Side-chain changes in a minibinder against a bacterial PIN domain protein

The target, a bacterial PIN domain-containing protein: MNILLDTHILLWAAGNPGRLSKEAHALISDPENVLYFSAASLWEIAIKRGLGRTDFEADPRLLRRGLLDNGYAELSINSAHAAALDQLPPIHKDPFDRILIAQSIVEGLVLVTADEMIGRYPGPVRLV

The starting binder, 64 residues long: SQAELARQAVESAYKFARFLKGGWLISAEKAANKFNRLLDRLDSEQVKEQLRQRFDQITAEVLA

Computed backbone of the complex, before any changes:
Amino acid sequence: MNILLDTHILLWAAGNPGRLSKEAHALISDPENVLYFSAASLWEIAIKRGLGRTDFEADPRLLRRGLLDNGYAELSINSAHAAALDQLPPIHKDPFDRILIAQSIVEGLVLVTADEMIGRYPGPVRLV
Amino acid sequence: SQAELARQAVESAYKFARFLKGGWLISAEKAANKFNRLLDRLDSEQVKEQLRQRFDQITAEVLA
């Protein structure tokens, strides 16, 4: 499976795996799965770290390097991703969640999340 | 090929040890899972046992 991790799942996989559910842990540790992270997640971390959020204390530059060295694939944001936002229902307003959902649809990735609001969107979402 | 599977298993053992040393626990687990799946595709039980011993040797060397 080709999996896109949402920002919280990504942070937990990288630094606090005890926070992962058993299902998330199984998906991420399966060598048949290719794990992706989005540039949007690094952007979210940079913004929230700059705001002093204690649950976003990862250095995004060090995190990016560690993810790449550990075999994660990087997903850039492009104009097709941005245009796909228009097709999403207005379930919530979080721009980081919405671009991740759009990327998962456009790229054919399974978006893995613990956020039940994201689970309400149409598309390839795995609620864990 | 059987030789290529064995080579990939050794590579996965080095990845496990490096990721474990670096504190990337779930990436280390993924590498260990790959090692075991590669062993399951090998025909020779003797080669499997040699590779399990090599895994422990590599882990000890890298973590030393």

The site spans target helices carrying A13, A14, P17, H25, I28, S29, G66, L67 and N70, together with the stretch from D30 to N33. Binder F19, in helix 1, rests against target N70, and the loop residue W24 lies on target A14, G66, L67 and N70. Binder helix 2 supplies the remaining contacts, from I26 on a largely nonpolar patch to R37 in a salt bridge with target D30.

All structures and binding outcomes here are model predictions, not measurements. Each variant is compared with the template, the best design so far, and every change is in the binder.

The first variant is L25W/E29Y/K34R, and computed binding goes down sharply. In the template, binder E29 hydrogen bonds to target H25, K34 leans on target P31, and L25 has no stable contact. The variant cannot be placed on the target with confidence. Losing the glutamate or adding aromatic bulk may be responsible, but the three changes cannot be separated.

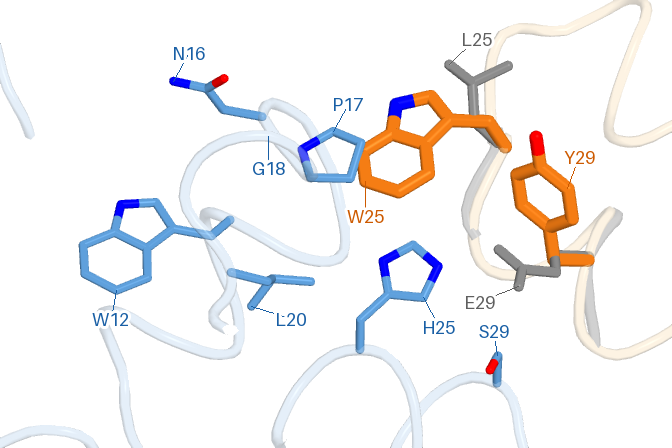
E29Y and L25W laid onto the template's pose near target P17, H25 and S29, with old side chains gray, new ones orange and target residues blue. Throughout, dashed lines are the polar contacts of just the one model drawn; the discussion ignores those that don't recur across predictions.

With F19Y/I26V, computed binding goes up. Tyrosine keeps an aromatic ring against target N70. Valine, one carbon smaller than isoleucine, still touches target I28 and S29 but exchanges A13 and H25 for P17. Both changes preserve the character of the side chain, and either could account for the gain. This variant becomes the template.

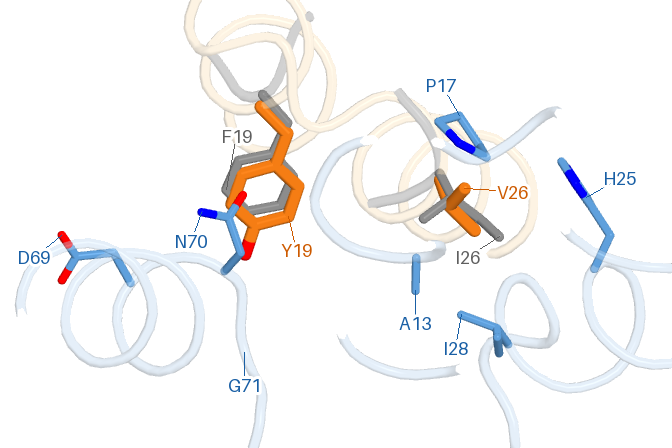
I26V and F19Y with target A13, P17, H25, I28 and N70.

F16H makes the binder more likely to bind, by the model, and is carried forward. Neither residue at this helix 1 position holds a contact with the target. Elsewhere, binder W24 now reaches target Y72, and S27, already hydrogen bonded to target N70, gains a bond to its backbone. The effect is presumably indirect, perhaps a small shift in how helix 1 supports the interface.

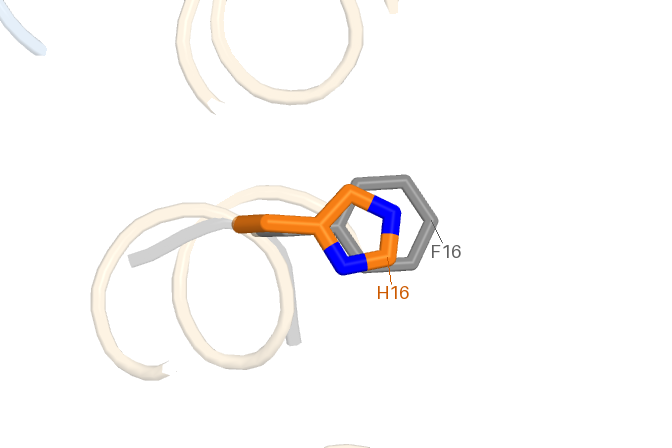
F16H, with no target residue near enough to be drawn.

For E11H/S27A, computed binding falls a long way. Position 11 stays clear of the target. Alanine at 27 has no hydroxyl, so the hydrogen bond to the backbone of target N70 disappears and the side chain only grazes that residue. Binder W24 also loses target Y72. The contacts point to position 27, although this pair does not prove it.

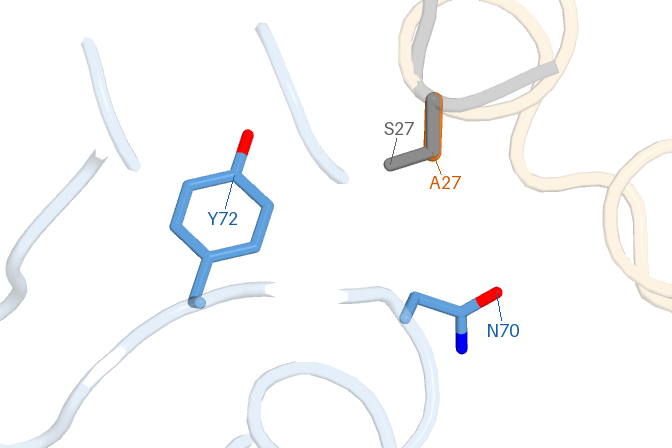
S27A with target N70 and Y72.

The variant Y19R/S27A is much less likely to bind, by the model. Both original side chains touch target N70, and with the ring replaced and the hydroxyl removed, no reliable pose emerges. Disturbing two contacts to the same residue may be more than this interface tolerates.

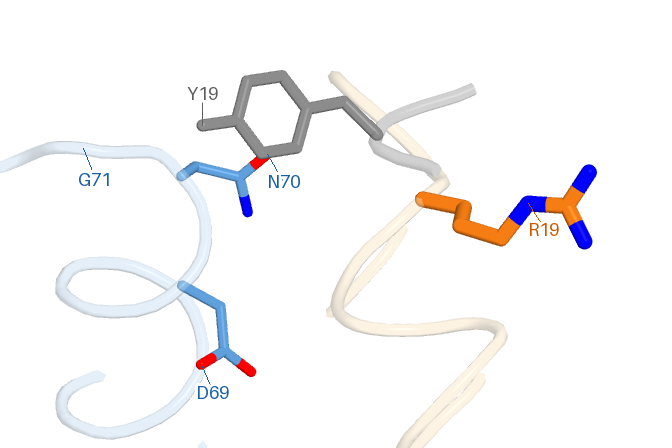
Y19R with target D69, N70 and G71.

Under V26I/S27A/Q57E, computed binding goes down. Isoleucine keeps the valine's partners and adds target L20 and H25, while position 57, in helix 3, is away from the interface. Again A27 hardly reaches target N70, and binder W24 loses target Y72. The drop is milder than in the earlier S27A variants, so the wider nonpolar contact may partly compensate.

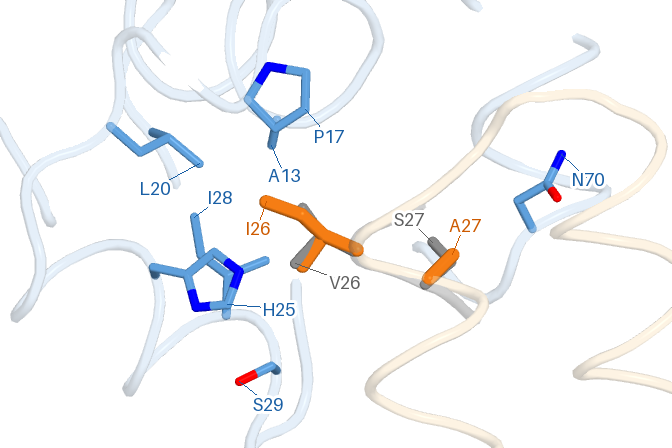
V26I and S27A with target P17, L20, H25, I28, S29 and N70.

Next comes W24F/V26T/K30L, for which computed binding drops steeply and the model finds no convincing pose. Phenylalanine offers less surface than the tryptophan lying across the target's A14 and L67 region. Threonine brings a hydroxyl to the patch at target P17 and I28. Leucine cannot make the hydrogen bond from binder K30 to the backbone of target N33. Any of these could be costly.

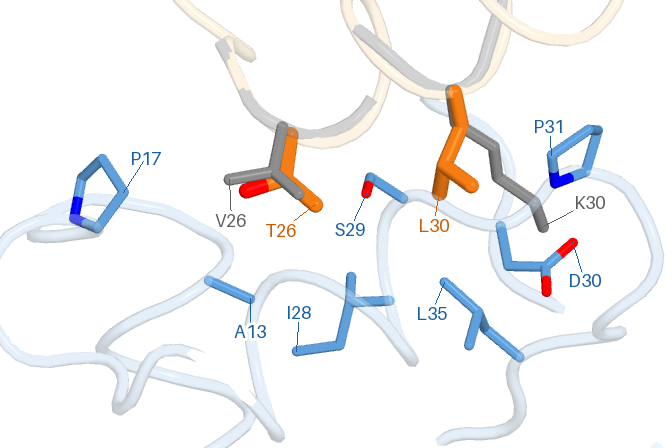
K30L and V26T laid onto the template's pose near target P17, I28, S29, D30 and P31.

K15L/Y19R leaves the design far less likely to bind, by the model. Binder K15 has no lasting target contact, whereas Y19 rests on target N70. The variant has no dependable pose, so contacts cannot show whether the trouble is the lost ring, the new leucine in helix 1, or their combination.

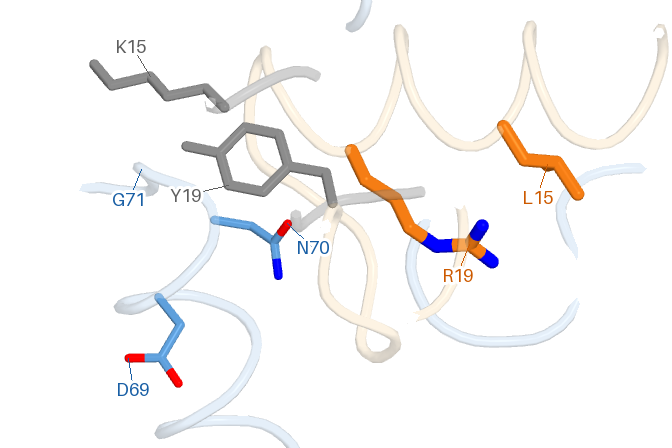
Y19R and K15L with target D69, N70 and G71.

When the changes are Y19E/R37K, computed binding goes down heavily, again without a credible pose. In the template, binder R37 forms salt bridges with target D30 and E32 and lies against P31. Lysine keeps the charge but lacks the broad guanidinium group suited to bridging carboxylates. Glutamate at 19 also puts a negative charge near target D69, so both changes are plausible causes.

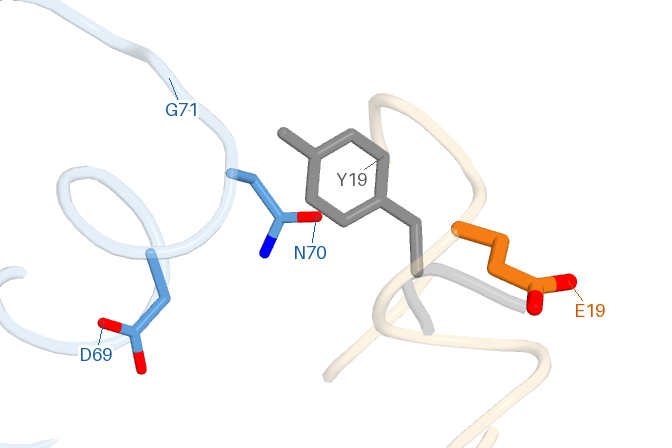
Y19E with target D69, N70 and G71.

L25I/V26K sends computed binding sharply down. The binder adopts a different pose, in which the backbone at both positions hydrogen bonds to target N70. Previously binder L25 only brushed target P17, while V26 sat against P17, I28 and S29. A long, charged lysine probably fits that patch poorly, and the new bonds do not make up for the rearrangement.

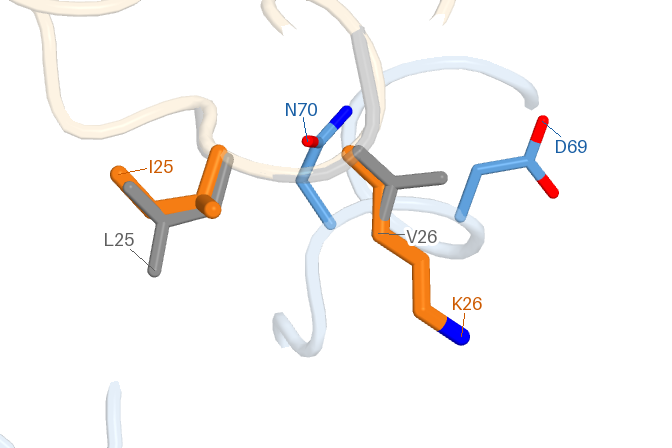
V26K and L25I with target D69 and N70, the old binder laid onto the new pose.

With S27A alone, the design is much less likely to bind, by the model. The hydrogen bond to the backbone of target N70 is gone, little contact with N70 remains at this position, and binder W24 loses target Y72. This isolates the serine: in this template, removing its hydroxyl is enough for a large predicted loss, which may explain much of the earlier S27A results.

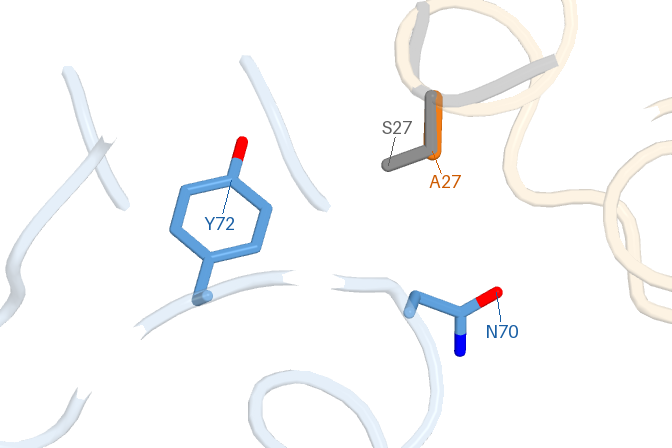
S27A with target N70 and Y72.

For Y19Q/V26I/E29T, computed binding goes far down, and the binder's placement is uncertain. Glutamine removes the ring beside target N70, and threonine is probably too short to replace the hydrogen bond from binder E29 to target H25. Isoleucine at 26 has already appeared in well-defined poses, which makes it the least likely cause.

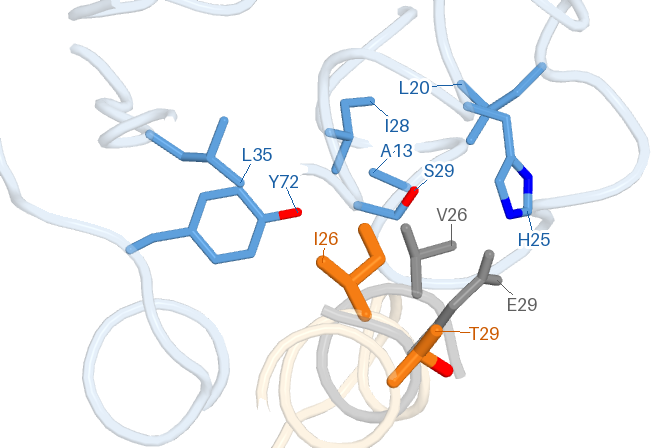
V26I and E29T laid onto the template's pose near target A13, H25, I28 and S29.

Y19W/L25F/S27N also lowers computed binding greatly. Binder W19 hydrogen bonds to target N70 and the backbone of D69, and touches G71. Binder N27 keeps the bond to the backbone of target N70 and adds one to Y72. Meanwhile F25 makes no stable contact, and V26 shifts from target P17 to H25. The contacts do not explain so large a loss, and show that added hydrogen bonds need not improve a prediction.

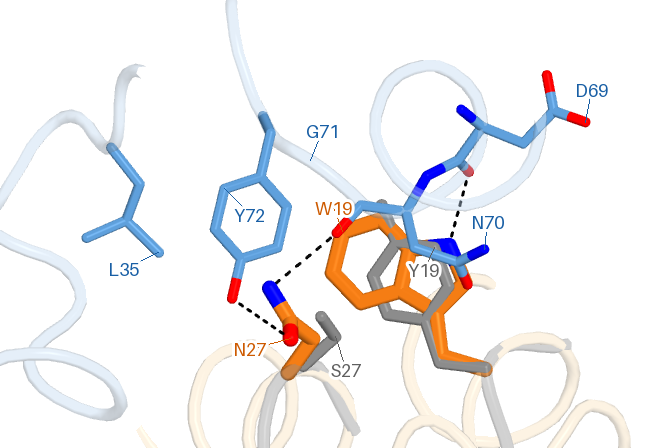
Y19W and S27N with target D69, N70, G71 and Y72.

After L25E, computed binding is essentially unchanged, and the template stays as it is. Leucine and glutamate both just skim target P17. That such different side chains perform alike suggests a peripheral position, open to solvent.

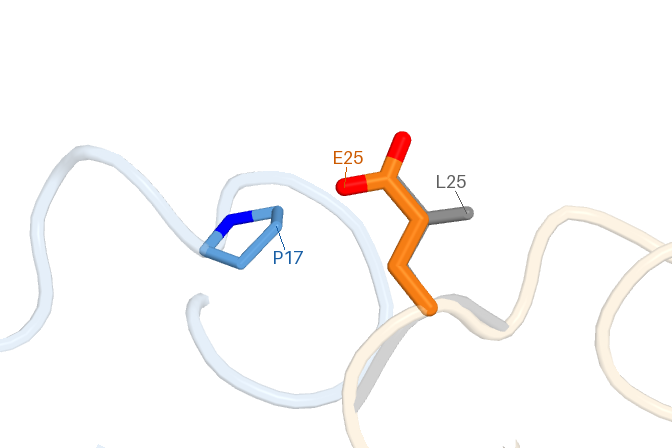
L25E with target P17.

The variant Y14R/Y19R/L25E is more likely to bind, by the model, and becomes the template. Position 14 has no stable target contact before or after, R19 takes over the tyrosine's place on target N70, and E25 still skims target P17. Binder S27 loses its hydrogen bond and packing with target N70, and W24 loses target Y72, so the contacts do not account for the gain. L25E was neutral alone and Y19R appeared in two much poorer variants, which hints at Y14R or the combination, but neither is isolated. Evidently the serine's bond is not required in every background.

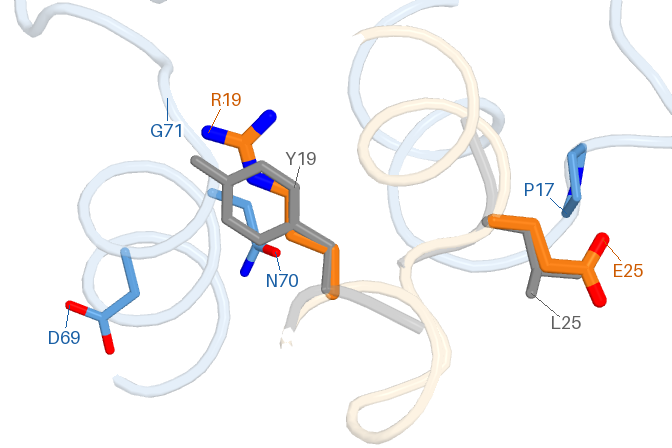
Y19R and L25E with target P17, D69, N70 and G71.

With R19A, computed binding holds about level, and the template keeps its arginine. Alanine scarcely reaches target N70, but binder S27 settles against that residue again. A long or charged side chain at 19 therefore seems dispensable here, possibly because positions 19 and 27 share the job of covering target N70.

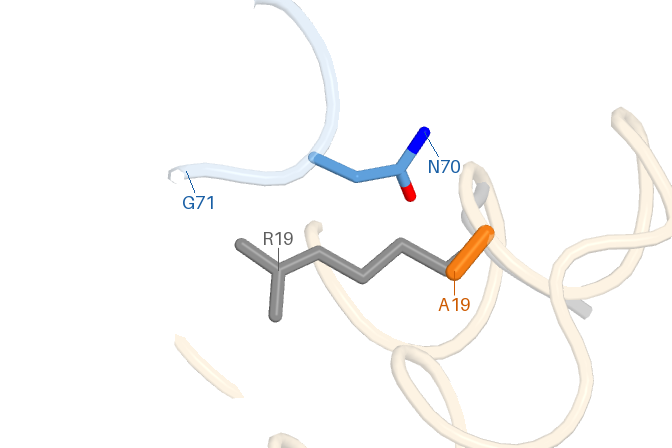
R19A with target N70 and G71.

E25R/E29I/K30V brings computed binding down severely, leaving no trustworthy pose. The charge at peripheral position 25 is reversed, and nonpolar side chains replace those that hydrogen bond to target H25 and the backbone of target N33. Isoleucine and valine are also beta-branched and less favorable in a helix. Lost bonds and a less stable helix 2 are both reasonable explanations.

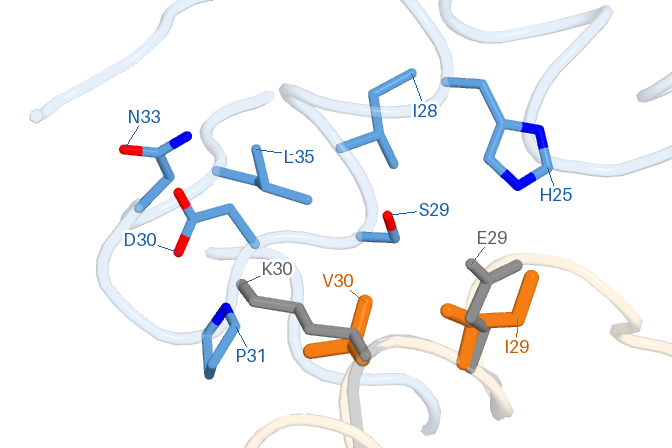
K30V and E29I laid onto the template's pose near target H25, S29, D30, P31 and N33.

R19T/V26Q/K30N is far less likely to bind, by the model, and cannot be positioned reliably either. Since position 19 tolerates alanine, suspicion falls mainly on the other changes. Glutamine brings a polar amide to target P17 and I28, and asparagine probably lacks the reach of lysine across target S29, D30 and P31 to the backbone of N33.

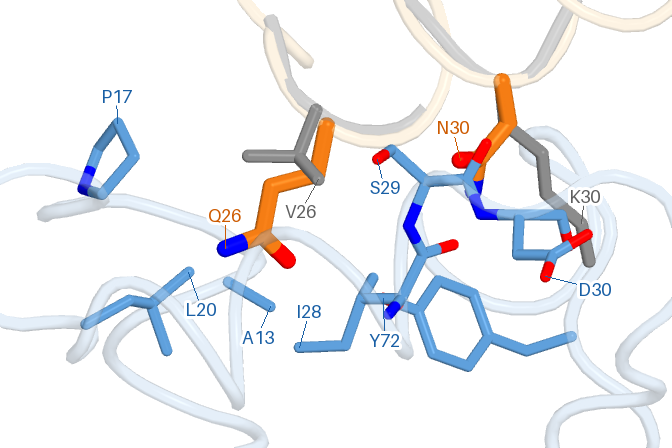
K30N and V26Q laid onto the template's pose near target P17, I28, S29 and D30.

The best design overall is the template produced by Y14R/Y19R/L25E, which differs from the start by Y14R/F16H/F19R/L25E/I26V. Its predicted interface is confident, and by the model it is far more likely to bind than the starting binder.

Its sequence: SQAELARQAVESARKHARRLKGGWEVSAEKAANKFNRLLDRLDSEQVKEQLRQRFDQITAEVLA

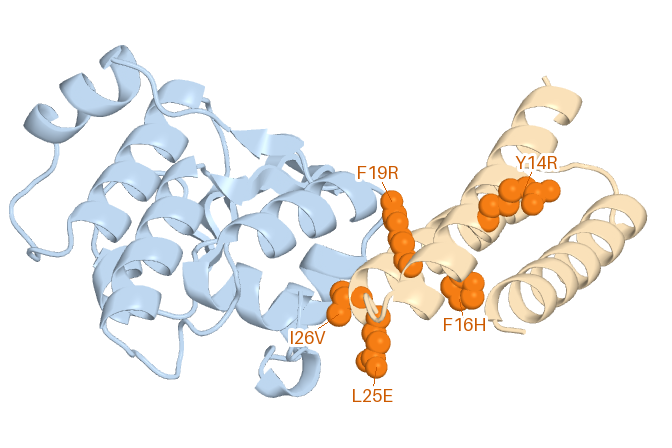
The final complex, with the target pale blue, the binder pale orange and side chains that differ from the start shown as orange spheres.

The predictions favor a large aromatic side chain, tryptophan, at binder position 24, covering target A14, G66, L67 and N70, and a compact nonpolar one at 26, against target P17, I28 and S29. Along helix 2 they favor long polar side chains: E29 for target H25, K30 for the backbone of target N33, and R37 for target D30 and E32. Binder N33 bonds to the backbone of target S29 and joins K34 around target P31. These preferences rest on persistent contacts and combined changes, since none of these positions was varied alone.

The predictions also favor keeping serine at 27, although its hydrogen bond is absent from the final design. Positions 19 and 25 can accept quite different residues, depending on the background, and histidine at 16 helps without touching the target. The changes to avoid, by the model, are alanine at 27 and, on the evidence of combined changes only, polar or charged residues at 26, a smaller ring at 24, and replacement of E29, K30 or R37.